Side-chain replacements in a minibinder against Endonuclease V

The target is Endonuclease V: MTRINCMPVETLSDKHLLAEYKEITRPFNKVEKRIQAHTMGDVSIPEHYVLGTGHETFFFDKLHYLYVRYRDLCEELLHRGVNINVEQFDEICEWIENTFVDTPYWNYWTPRPEDMYLNMARLVKRSNFDAAKAEALN

The starting minibinder is: GEEEAKARARELLPQLIAAMRRNPDSPEAISLLHQTFLAFYPFIYRGKREETKIFREGMNEVAEIRSQ

This is the structural model for those sequences.
């Protein structure tokens, strides 16, 4: 399951920052497939940021928010000295812009303080989350 | 003022960490987590790097305590 945070990227641990960076492109791939299949109308998009059911689909019409966040994740990783394939990052950004900018799904979203608190509280909770498990689920 | 708000936010972290060590599921620990978030939120929102780093390190310690 894809986890997308809404706390500012600077507040994330190295582990959570890298995990989100690796996963945040999944909604773009899923929306592209649904556009091609003409099935976006079948998606029930939650009104508010949620954990669990609906978490990923909440972002399916907020692709501008996700794009900005993807860039913020990359910038923060570079600031922390993590080795990032910048060519691949640039190629993915170009693909996102070319594919989604003119779609109805290219919308902003501003997280509320309560959305951020919900996200933060989940991140500090004891978890069996394992980088190997996250990678296997990719 | 701003300096008083920074001091209050920083004072909440040791209280939160102590409460988490006593019982991470207590109403006290949960309330302090929320209060600490609200106290740091304005500085995090405004991009204050020192306060953001302090908050991040505090939350890392809370997560470590809860993993036990």

The structures and binding effects described here are all computed, and only experiments could confirm them.

With F37Y installed, the starting design is predicted to become a far inferior binder. F37, on binder helix 2, lies against target M7, M116, Y117 and M120, whereas the variant cannot be docked reliably. Tyrosine adds only a hydroxyl, so this largely nonpolar patch probably offers that group neither room nor a partner. The start remains the baseline.

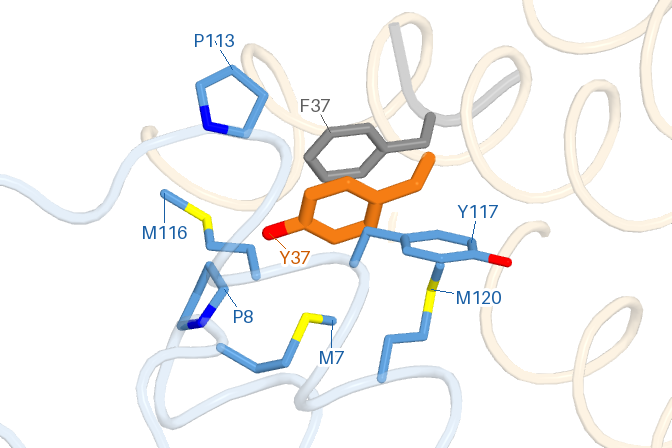
F37Y, with the old side chain gray, the new one orange, and target residues including M7, M116, Y117 and M120 blue. Throughout, dashed lines are the polar contacts of just the one model drawn; the description keeps to bonds found in a majority of the models.

With Y41A, the modelled association seems to deteriorate. Y41, a turn further along helix 2, covers target P113 and M116. A methyl group presumably cannot span that surface, and no convincing complex emerges, so the tyrosine stays.

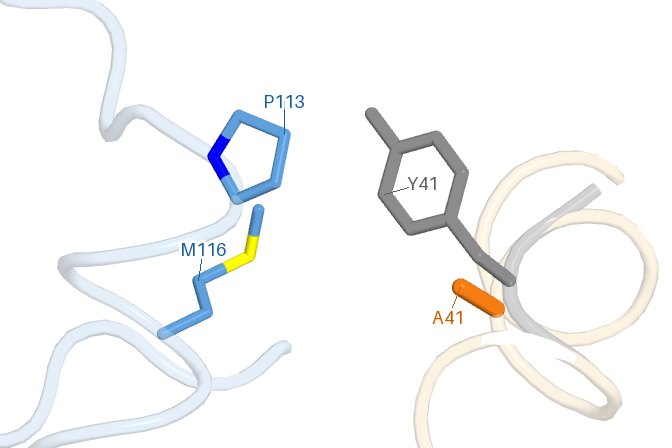
Y41A beside target P113 and M116.

The calculations indicate that F55L/R66Q strongly favors complex formation, and this becomes the baseline. Both positions are on helix 3. F55 touches target M7, T11 and M120, while the smaller leucine keeps only T11. R66 rests against target K125, whereas glutamine hydrogen-bonds to the backbone of target L123 and V124. Nearby packing rearranges, and binder R56 gains a salt bridge to target D14. The backbone bonds are a plausible source of the gain, but this round cannot separate the replacements.

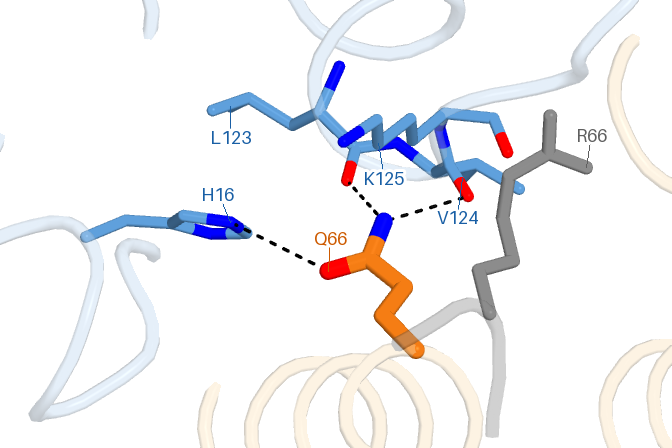
R66Q near target L123, V124 and K125, with the old binder laid onto the new pose.

For the I30E variant, the predicted affinity improves. The isoleucine, on helix 2, only grazes target K133 and L137. Glutamate lies along target K125 and forms a salt bridge with it, and the backbone of binder P24 gains a hydrogen bond to the same lysine. Trading an underused hydrophobic group for a complementary charge likely explains the benefit. E30 joins the baseline.

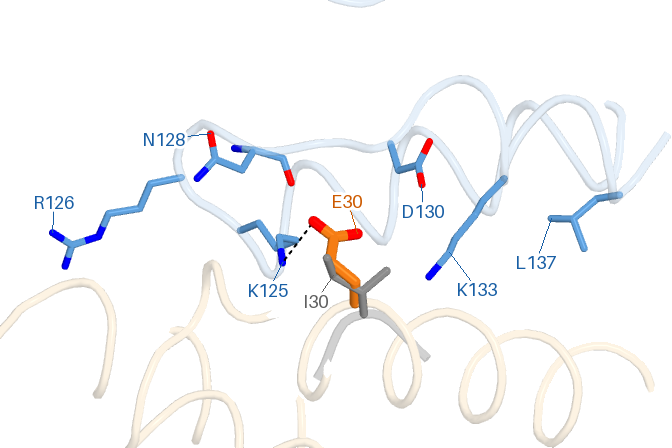
I30E with target K125, K133 and L137.

E30L/Y41L is a predicted loss for binding and is set aside. On helix 2, L30 still touches target K125 but cannot form the salt bridge, and L41 hardly reaches target P113 and M116, which the tyrosine covers. New contacts elsewhere, including binder R49 pairing with target E76, apparently do not compensate. Given the earlier rounds at these positions, either replacement could be responsible.

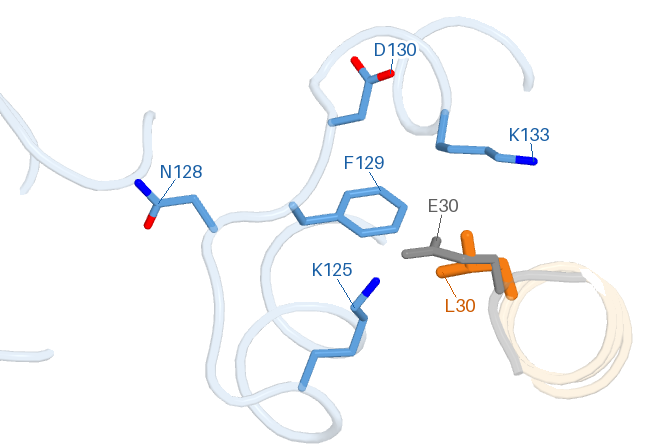
E30L with target K125 and nearby D130 and K133.

With Q66R installed, the design is expected to be a much poorer binder. The restored arginine hydrogen-bonds to the backbone of target K125 and touches K125 and S127, but gives up glutamine's bonds to target L123 and V124. A neutral amide may suit this helix end better than a positive charge close to target K125 and R126. Q66 stays, and this reversal suggests that it contributes substantially to the gain from F55L/R66Q.

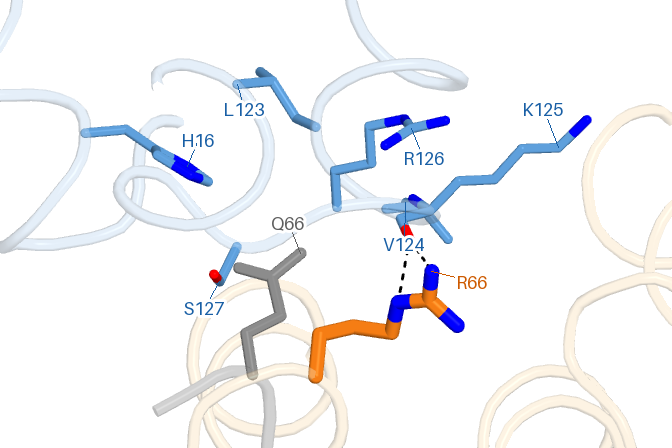
Q66R with target L123, V124, K125 and S127.

With R56N, the computed association seems to hold. R56, on helix 3, touches target T11 and R80 and pairs with target D14, though its charge sits unfavorably near that of R80. Asparagine keeps T11 and hydrogen-bonds to the backbone of target E10 and L12. The lost salt bridge may be balanced by these bonds and by reduced repulsion. With no clear advantage, the baseline keeps R56.

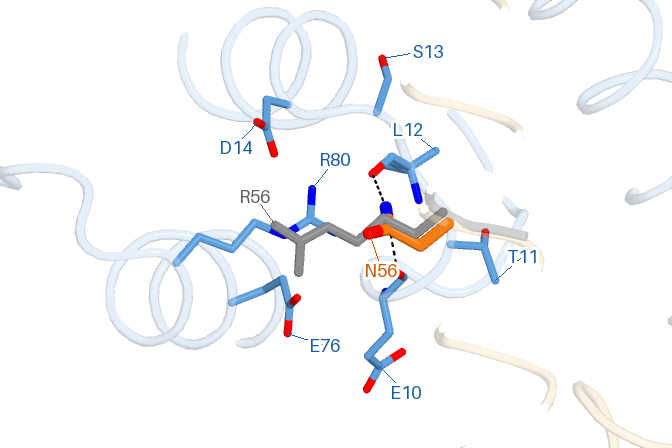
R56N among target E10, T11, L12, D14 and R80.

The calculations indicate that F37S strongly disfavors complex formation. In the baseline, F37 nestles among target P113, M116, Y117, M120 and L137. Serine reaches only Y117, and the binder shifts, bringing its Y41 toward target P111 and R112. A small polar group probably leaves the patch unfilled, so F37 is retained.

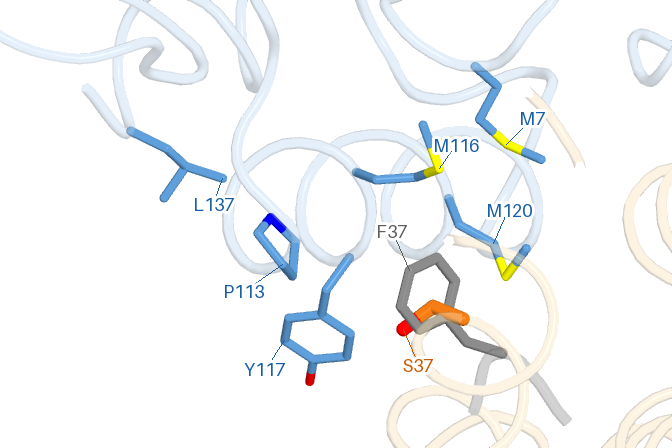
F37S with target P113, M116, Y117, M120 and L137.

For the F37Y/M59N variant, the predicted affinity declines sharply, and neither replacement is kept. M59, on helix 3, lies against target S13, L123 and V124, and F37 fills its usual patch, but the variant has no dependable placement. Asparagine looks a poor match for leucine and valine. Still, F37Y is already very damaging alone, so the cost of M59N is unknown.

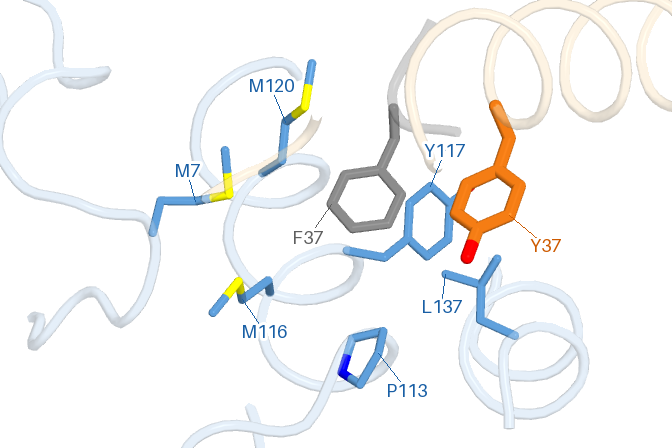
F37Y near target M116, Y117 and M120, with the variant laid onto the earlier design's pose.

P24H is computed to be a large loss for binding. In the loop before helix 2, the proline's backbone hydrogen-bonds to target K125, while histidine leans on target R126 instead. That bond also disappears with the neutral R56N, so its loss hardly explains the result. Proline's rigidity may help shape the loop, and it stays in the baseline.

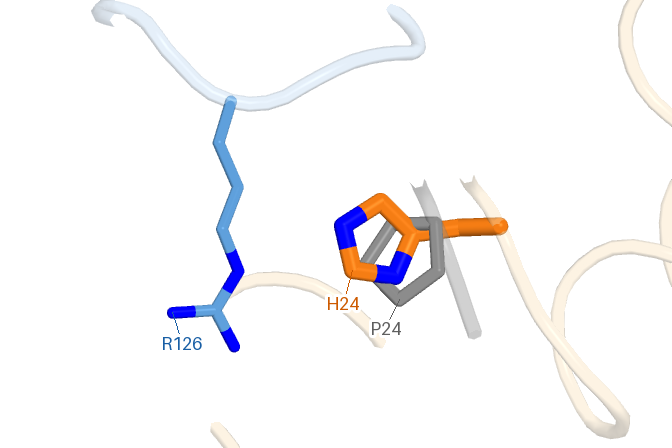
P24H beside target R126.

With I44Q installed, the binder is predicted to be markedly inferior. I44, late in helix 2, sits against target M7 and T11, whereas glutamine finds no lasting contact. Binder R49 picks up target E76 and H79, but this apparently cannot make up for losing a branched nonpolar side chain against the methionine. I44 is kept.

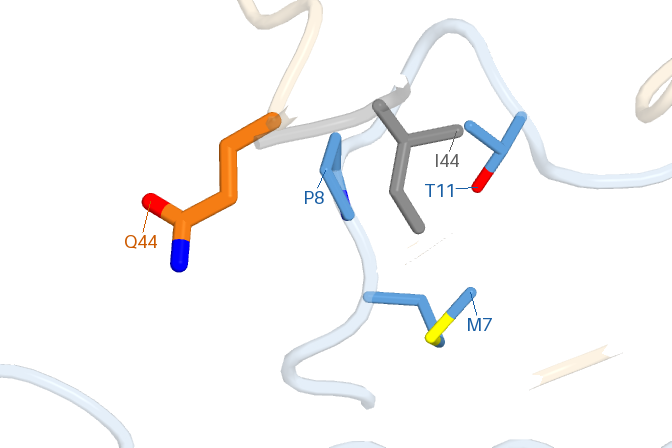
I44Q with target M7, P8 and T11.

With Q66H, the modelled association appears to weaken. Histidine touches target V124 and preserves the hydrogen bond to its backbone, but loses the one to target L123. The rigid ring seems only a partial substitute for the flexible amide, though it costs less than arginine does. The baseline retains glutamine.

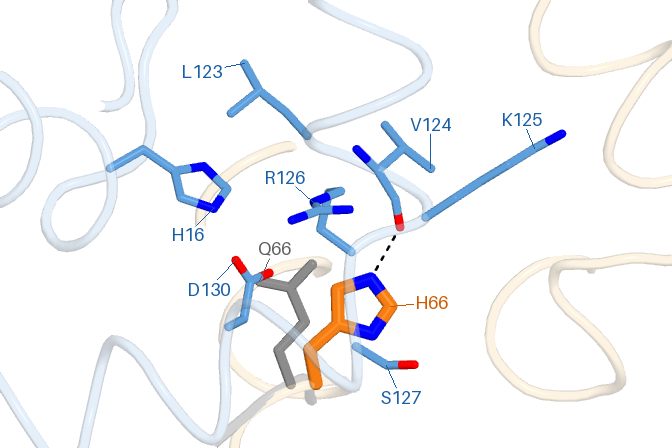
Q66H with target L123, V124 and K125.

By calculation, D25A/L33M strongly disfavors complex formation, and the pair is dropped. D25, in the binder loop, only brushes target K125 and S127, and alanine makes no stable contact. L33, on helix 2, meets target M120, A121, V124 and K125, and methionine keeps all but M120. The bond from binder P24 to target K125 also goes. Poorer packing, an altered loop or the removal of negative charge near the lysine could each contribute.

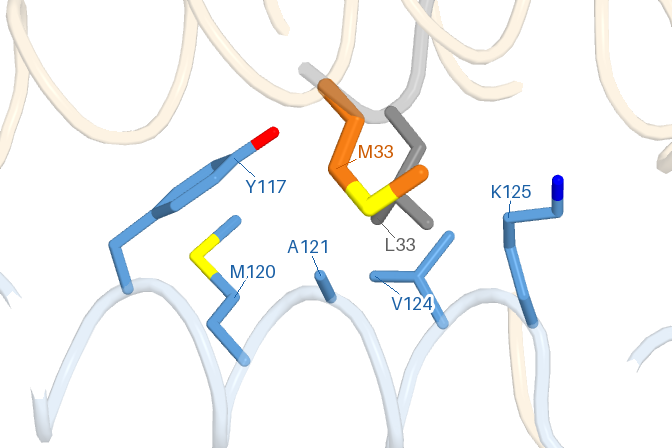
L33M among target M120, A121, V124 and K125.

For the L33K/E64R variant, the expected affinity falls steeply, leaving the baseline unchanged. No trustworthy complex is obtained, so only the old contacts offer clues. Lysine would bring a charge into the largely nonpolar site of L33, next to target K125. On helix 3, arginine would turn the salt bridge between binder E64 and target K15 into a meeting of like charges. Either could be costly.

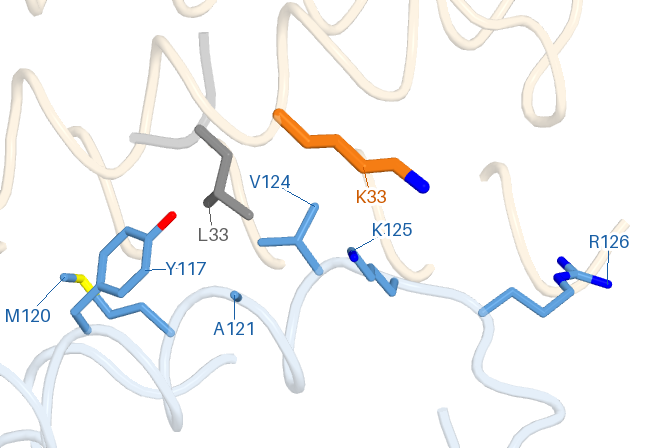
L33K with target M120, A121, V124 and K125.

Y45T is a predicted gain for binding and enters the baseline. The tyrosine, near the end of helix 2, has no persistent partner, while threonine settles against target M116. Binder L33 gains target Y117, binder T52 gains target T11, and binder R49 hydrogen-bonds to target H79, although binder M20, P24 and L55 lose contacts. The smaller side chain may let this end of the helix seat more closely.

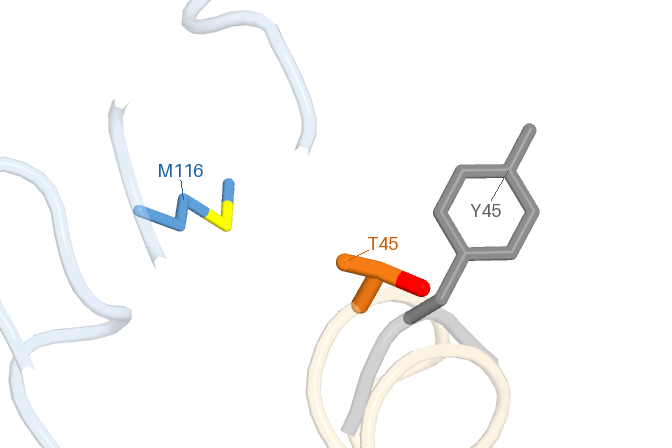
Y45T beside target M116.

With F37R/N60S installed, the design is predicted to be a far weaker binder, and both replacements are discarded. The variant cannot be placed with any certainty. In the baseline, N60 on helix 3 only skims target S13, while F37 is set against target P113, M116, Y117 and M120. Forcing a charge into that patch is the likelier cause, in keeping with the other F37 variants, though this round does not isolate it.

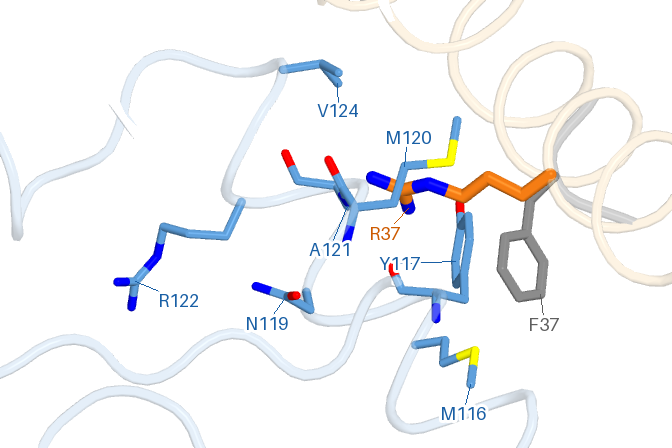
F37R near target M116, Y117 and M120, with the variant laid onto the earlier design's pose.

The best design overall carries I30E/Y45T/F55L/R66Q and is predicted to bind far better than the start: GEEEAKARARELLPQLIAAMRRNPDSPEAESLLHQTFLAFYPFITRGKREETKILREGMNEVAEIQSQ

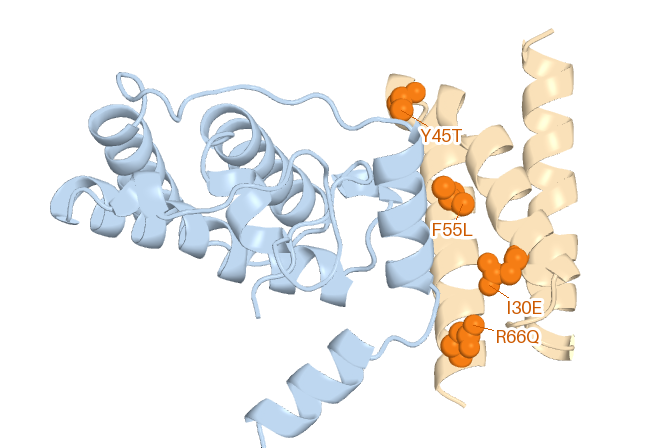
The whole final complex, with the target pale blue, the binder pale orange, and the side chains that differ from the start as orange spheres.

Against this target, the predictions favor a nonpolar face on binder helix 2, laid along the target helix that carries P113, M116, Y117 and M120. Phenylalanine at binder position 37 is central, and even an added hydroxyl is poorly tolerated. Around it, the models prefer a large ring at 41, a branched hydrophobic residue at 44 against target M7, P8 and T11, and compact threonine over tyrosine at 45. Binder L33, M59 and V62 extend the packing to target V124, although L33 and M59 are changed only alongside other positions and V62 is untested.

At the rim, the predictions favor an acid at binder position 30 to pair with target K125, proline at 24 and glutamine at 66. The preference for glutamine is firmer than its explanation, since in the final model Q66 simply rests against target K125 without the earlier backbone bonds. Binder position 56 accepts either arginine or asparagine. What the models argue against is polarity or charge in the hydrophobic center, smaller side chains at 37 and 41, and a positive charge at 66 beside target K125.